Designing an antibody Fv against bacterial glycine cleavage system H protein

Target, glycine cleavage system H protein: MSETKYLETHEWYIVDGESFTVGISDFAQGELGDIVYVTLPEIGQEFSKGDAIVEVEATKTVADAYAPMDCVITEVNSNLETAPELINNDPVGDGWMVKAEIKEMDDSGMTYQQYESFIS

Starting heavy (HC) and light (LC) chains, each numbered sequentially: VH: QVQLVQSGAEVKKPGASVKVSCKGSGYTFKKHHMHWVRQAPGQRLEWIGEIRPYSRTTKYNQKFKGRVTLTVDISASTAYMELSSLRSEDTAVYYCARADFFSPDALDIWGQGTLVTVSS VL: DVVMTQSPLSLPVTPGEPASISCRSSQSPLRSNRKPRVNWYLQKPGQSPQLLIYGTSNRASGVPDRFSGSGSGTDFTLKISRVEAEDVGVYYCMQRSDDTYTFGQGTKVEIK

Backbone model:
Amino acid sequence: MSETKYLETHEWYIVDGESFTVGISDFAQGELGDIVYVTLPEIGQEFSKGDAIVEVEATKTVADAYAPMDCVITEVNSNLETAPELINNDPVGDGWMVKAEIKEMDDSGMTYQQYESFIS
Amino acid sequence: QVQLVQSGAEVKKPGASVKVSCKGSGYTFKKHHMHWVRQAPGQRLEWIGEIRPYSRTTKYNQKFKGRVTLTVDISASTAYMELSSLRSEDTAVYYCARADFFSPDALDIWGQGTLVTVSS
Amino acid sequence: DVVMTQSPLSLPVTPGEPASISCRSSQSPLRSNRKPRVNWYLQKPGQSPQLLIYGTSNRASGVPDRFSGSGSGTDFTLKISRVEAEDVGVYYCMQRSDDTYTFGQGTKVEIK
């Protein structure tokens, strides 16, 4: 597994071989507040870098999570359908949202230190 | 309160350049993408481009590529749009517009607009 | 590139009655398996545009609940359940596609 990377849109992602796992950062879930609903993509669905792949509904607002690179969805965290608060409670762990096969690698994401500087 | 305040109206001759400023206040400037949109008299809104202040990443409407430059001064919380080789068709009101923090496609705060008139 | 086509372009209304504005995207059929999203803006006379609806159906902060958005695929609708005099202005739909943002022609809503 590679180092965790971050996007300016507040996703974290981790590359593992030809795939990645993505979710929203601890900062983002705190800013959103209580998450009440998550709309996950379909397995096999294709996305380009920067496409919205997950919709997150919180009590204060609705936000999107975006694809860090061109990809095809291979897994979704179905636990989020019944327990969306996993994103609040464990955003980088049990709050993961999707896994995807990489179609075109992009490693321009921020390190944690760069992301921490961005949000401070 | 969150607001965007733009520089004043400009009158230019064909072939000149114009630089419009947009100062943000009431929010953390680097965290929000900034867009520029124009509206010629009696015409629809037309997207010019966006800049991500922290990374300085820019994207331009292809119609304007080569003539427009978007920049920011984070310490002054100010975005700039420079349009060169002006023609009479560039006469328009130019708006800056802030993207929402979690939905960067949504332009949630707009500047008051800057009239740029291009005439002989 | 994507073209956004609004209908009607002019909409005279009577206060208290409903109004409906359509927006159609020319988005490629090869990309139709994505959930395209449309934002709606209102530009009141003499004012800057203001966000009404984002992500097809979500009201922006402070927008009255008489405004609603819906749609799927290439067809999107903005509805005003009971038009008020303050609702006059030009309504624009907008879609992001492949790093490009495209506005519709606008629909001018005015009191008849």

All structures and binding outcomes here are computed predictions, not measurements.

Trial 1. Q: What does the swap LC R96S do? A: It is predicted to weaken binding, so the starting design remains the incumbent, the best so far. The arginine hydrogen-bonds to the backbone of target G50. Losing that bond may be the cost, but the variant cannot be placed reliably on the target.

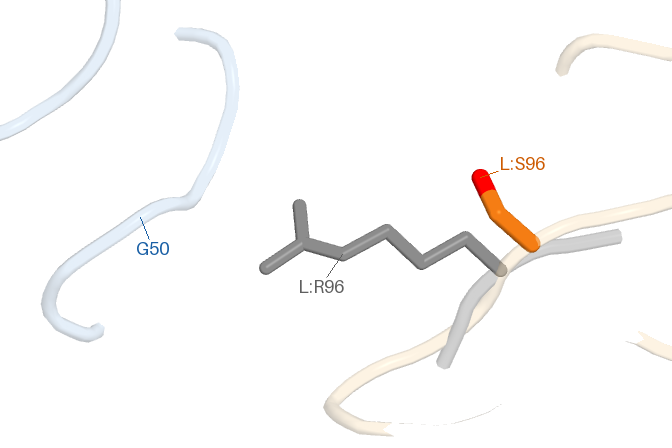
LC R96S beside target G50, with the old side chain gray, the new one orange and the target blue. In every panel, a dashed line is a polar contact in that particular model; only those that persist from model to model count as bonds in the text.

Trial 2. Q: How does an aromatic ring fare there, in LC R96F? A: It ranks far worse. A phenyl ring cannot replace the hydrogen bond to target G50, and its bulk may add a penalty, though the modelled complex is too uncertain to tell.

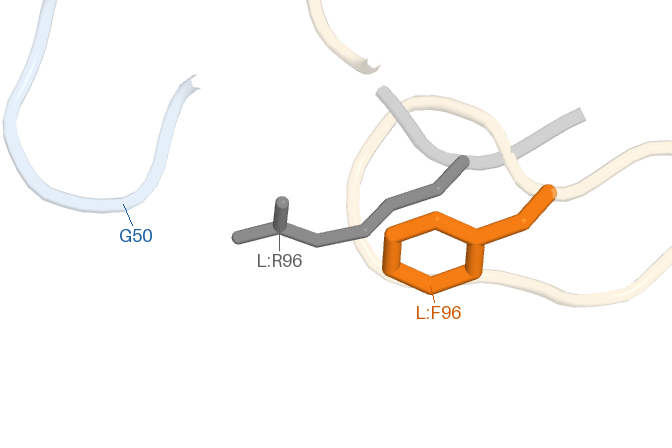
LC R96F beside target G50.

Trial 3. Q: What happens with HC S55D in CDR-H2? A: The calculation strongly disfavors it. The serine hydrogen-bonds to target E8 through both backbone and side chain. No dependable structure emerges for the aspartate, but repulsion from the acidic E8 is a plausible cause.

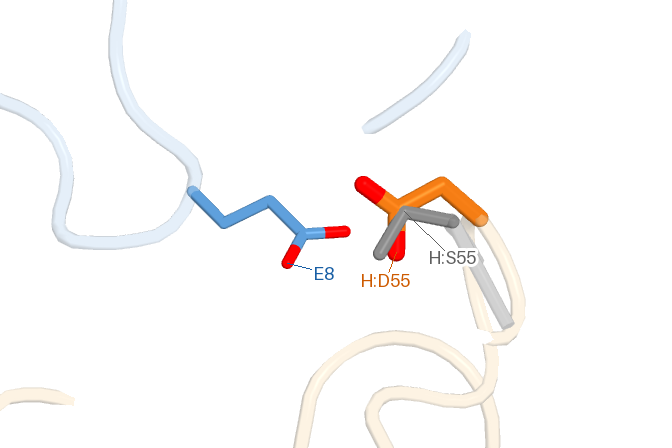
HC S55D laid onto the earlier design's pose, near target E8.

Trial 4. Q: What comes of LC R37K in CDR-L1? A: Predicted binding is stronger, and this variant becomes the incumbent. Arginine forms a salt bridge with target D64, while lysine pairs with both D64 and E55. With the charge unchanged, the gain probably reflects a better fit between these acids.

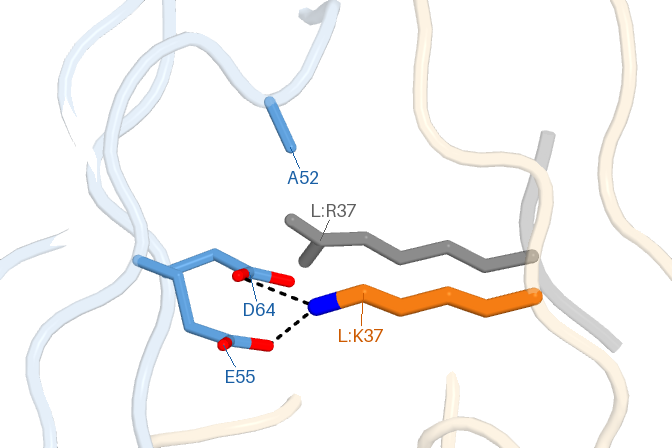
LC R37K with target A52, E55 and D64.

Trial 5. Q: How does an amide do, in LC R96N? A: It ranks lower than the incumbent. Asparagine loses the bond to target G50 and finds no lasting partner, which suggests that polarity without arginine's reach is not enough. Elsewhere, HC S103 gains a hydrogen bond to the backbone of target V62, and the LC N33 backbone loses its bond to target Q45.

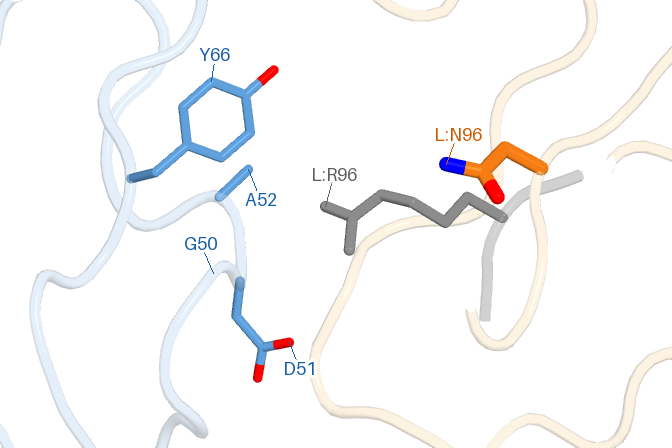
LC R96N with target G50, D51, A52 and Y66.

Trial 6. Q: What do HC K31R and HC Y54F do together? A: The pair is favored by the calculation and is carried forward. In CDR-H1, arginine keeps lysine's packing and backbone hydrogen bond at target I119 and also bonds to the backbone of S120. In CDR-H2, phenylalanine gives up tyrosine's bond to the backbone of target Q114, still rests against M110 and F118, and adds S117. Neither swap is tested alone, so the credit cannot be divided.

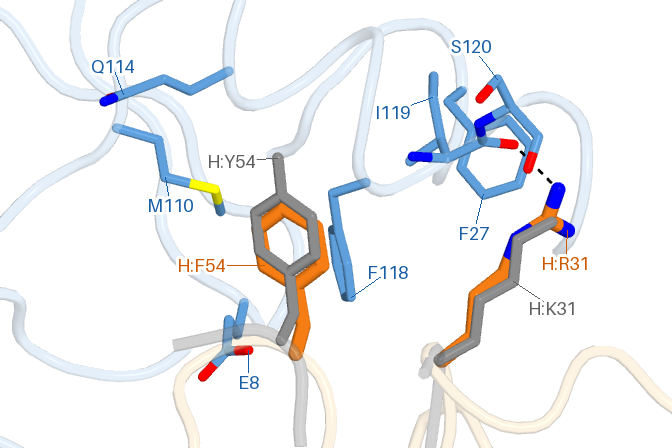
HC K31R and HC Y54F with target residues including M110, Q114, F118, I119 and S120.

Trial 7. Q: What is the effect of HC K30V in CDR-H1? A: Predicted binding is much weaker. Lysine hydrogen-bonds to the backbone of target S117 and lies against F118, whereas valine only grazes F118. This helical end of the target seems to call for a long hydrogen-bond donor.

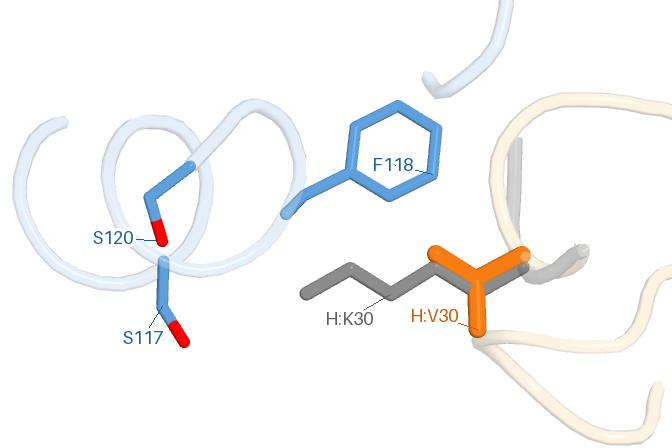
HC K30V with target S117, F118 and S120.

Trial 8. Q: How does HC P104I in CDR-H3 compare? A: It ranks far better and becomes the incumbent. Proline packs against target Y66. Isoleucine contacts T9 as well, and its backbone hydrogen-bonds to Y66, plausibly through the amide hydrogen that proline lacks. Nearby, HC F102 gains a backbone-to-backbone bond with target D64 and HC S103 also bonds to D64, so the whole loop may sit better. HC K30 adds a bond to the backbone of target F118.

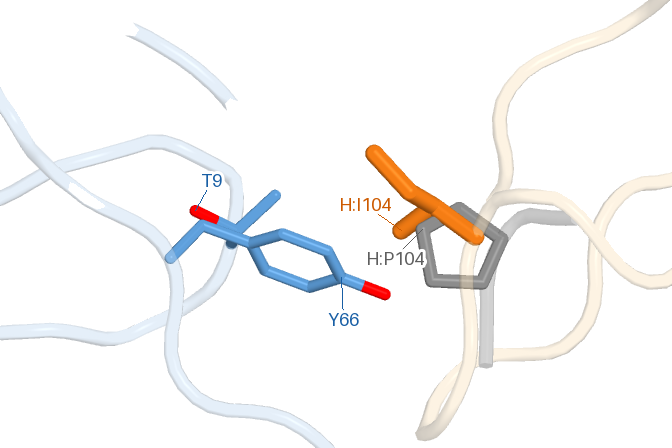
HC P104I with target T9 and Y66.

Trial 9. Q: What follows from LC R31G in CDR-L1? A: The ranking is about the same, and the incumbent stays. Glycine drops the hydrogen bond to target S48 and makes no consistent contact, so that bond appears to contribute little.

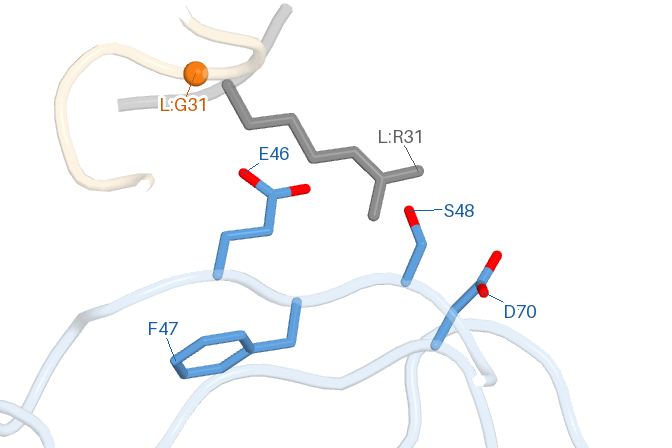
LC R31G with target E46, F47, S48 and D70.

Trial 10. Q: What about HC S103N in CDR-H3? A: Predicted binding hardly changes, and serine is retained. A hydrogen bond to target D64 gives way to one with the backbone of V62. LC Y54 also gains a bond to target T61, while LC N33 stops packing against target Q45. These gains and losses may cancel.

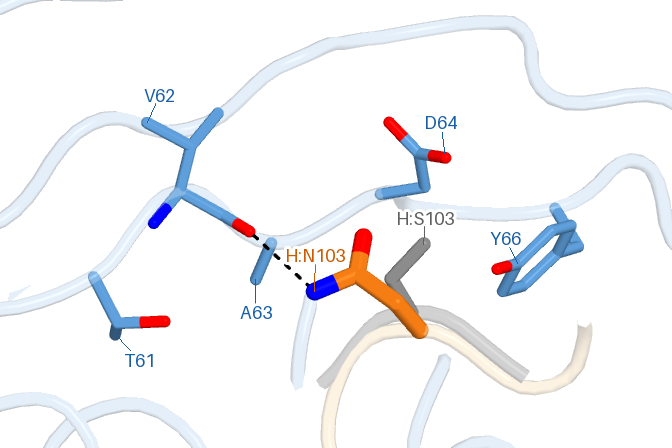
HC S103N with target T61, V62, A63, D64 and Y66.

Trial 11. Q: Where does HC H33F in CDR-H1 rank? A: It ranks higher and is kept. Histidine only brushes target E8 and T9, while phenylalanine packs against both. The larger, less polar ring probably fills this space more fully.

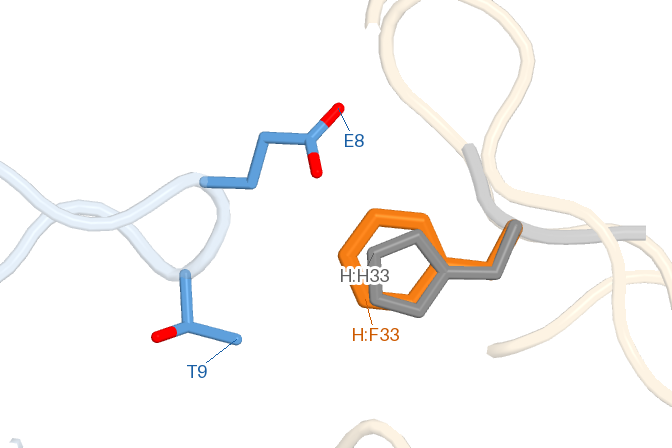
HC H33F with target E8 and T9.

Trial 12. Q: What does HC R31Y change? A: It ranks about level with the incumbent, so arginine stays. Tyrosine preserves the packing against target F27 and I119 and the bond to the I119 backbone. It loses the bond to S120 but adds contact with F118, which may compensate.

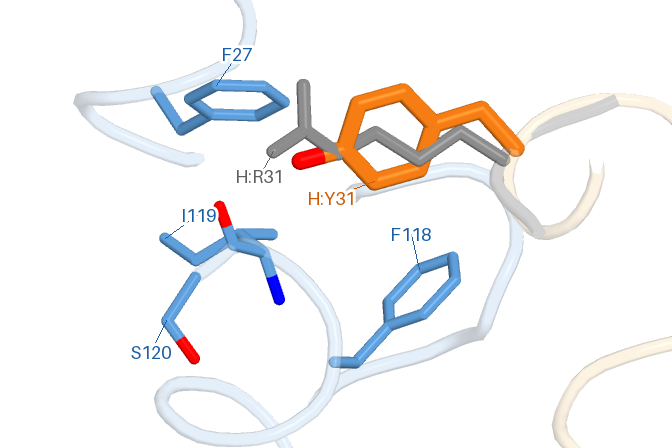
HC R31Y with target F27, F118, I119 and S120.

Trial 13. Q: How do HC F54M and LC R34S fare together? A: They are disfavored by the calculation. Methionine keeps contact with target F118 but loses M110 and S117. In CDR-L1, serine rests against target F47, replacing arginine's hydrogen bond to S48 and salt bridge with D51. HC K30 also loses its bond to the backbone of target F118. Either swap, or both, could be responsible.

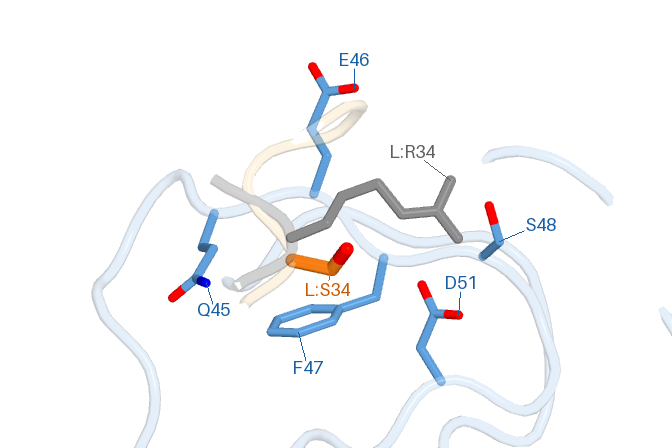
LC R34S with target Q45, E46, F47, S48 and D51.

Trial 14. Q: What does HC K30V do in the present incumbent? A: It again ranks far lower. Lysine now bonds to the backbones of target S117, F118 and S120, while valine scarcely reaches F118. The binder also shifts. HC R31 gains target F118 but loses F27 and its bond to S120, HC F54 loses target S117, and HC F101 picks up target T9 and Y66. The lysine thus appears to anchor the binder's position.

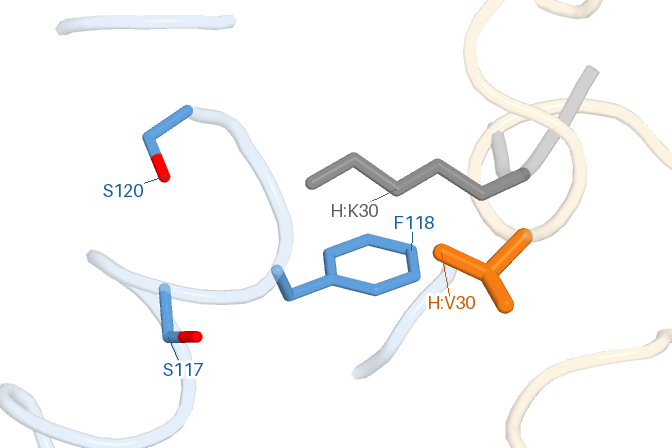
HC K30V with target S117, F118 and S120.

Trial 15. Q: What is the result of LC R31K? A: The calculation has no clear preference, and the incumbent stands. Arginine by now only skims target S48, and lysine has no stable contact, consistent with a peripheral position.

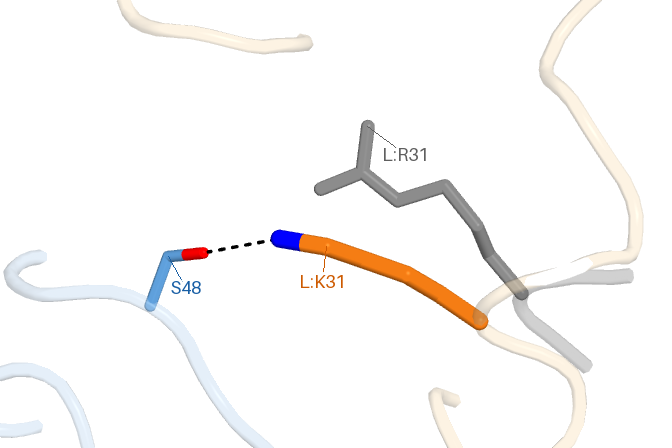
LC R31K beside target S48.

Trial 16. Q: How does HC I104M fare? A: Predicted binding is essentially unchanged, so isoleucine remains. Methionine keeps the backbone hydrogen bond and packing with target Y66 but loses T9, while HC R31 gains contact with target F118. The bond to Y66 may matter more than the exact side-chain shape.

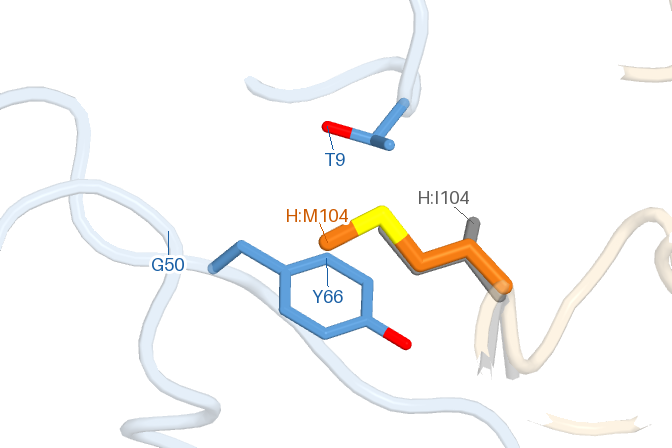
HC I104M with target T9, G50 and Y66.

Trial 17. Q: What happens with LC R34N? A: It ranks about the same and is not adopted. Asparagine trades the hydrogen bond to target S48 and the salt bridge with D51 for packing against F47. Serine makes the same trade in trial 13, which hints that HC F54M causes the loss there, without proving it.

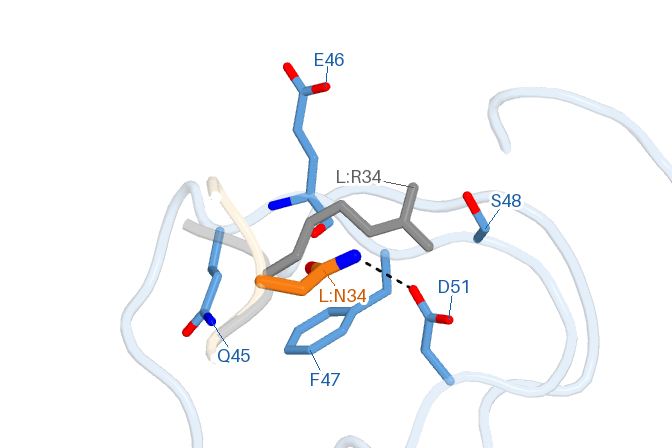
LC R34N with target Q45, E46, F47, S48 and D51.

The best design overall is the incumbent from trial 11, carrying HC K31R, H33F, Y54F and P104I with LC R37K. It ranks far better than the start, and its interface is predicted with confidence.

Final design: VH: QVQLVQSGAEVKKPGASVKVSCKGSGYTFKRHFMHWVRQAPGQRLEWIGEIRPFSRTTKYNQKFKGRVTLTVDISASTAYMELSSLRSEDTAVYYCARADFFSIDALDIWGQGTLVTVSS VL: DVVMTQSPLSLPVTPGEPASISCRSSQSPLRSNRKPKVNWYLQKPGQSPQLLIYGTSNRASGVPDRFSGSGSGTDFTLKISRVEAEDVGVYYCMQRSDDTYTFGQGTKVEIK

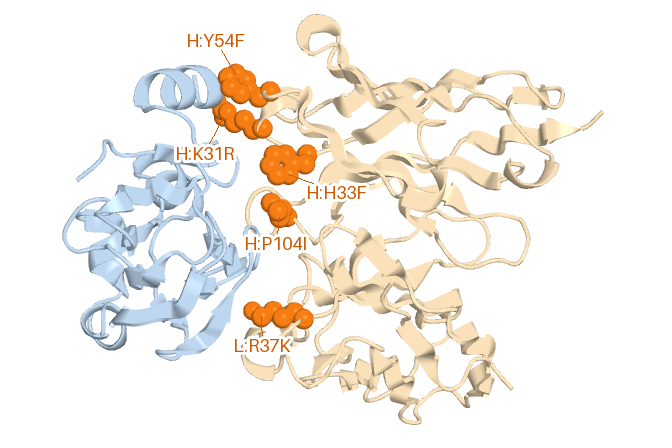
The whole final complex, with the target pale blue, the binder pale orange and side chains that differ from the start as orange spheres.

At the target's C-terminal end, the predictions favor long hydrogen-bond donors that reach the backbone from S117 to S120. HC K30 appears especially important, while HC R31 can give way to tyrosine. They also favor aromatic packing, with HC F33 against target E8 and T9, and probably a ring at HC 54 against target M110 and F118.

In CDR-H3, the preference at HC 104 is for a hydrophobic residue with a free backbone amide, such as isoleucine or methionine, facing target Y66. HC F101 and F102 cover target H10, F27, E31, L32, T61 and A63, though neither is varied. Among the polar contacts, the calculation favors HC S55 at target E8, LC R96 at the backbone of target G50, and LC K37 near target E55 and D64, with the E55 salt bridge persisting in the final model.

LC 31 tolerates glycine or lysine, and LC 34 and HC 103 tolerate asparagine. The predictions argue against valine at HC 30, aspartate at HC 55, proline at HC 104, the pairing of HC F54M with LC R34S, and serine, asparagine or phenylalanine at LC 96.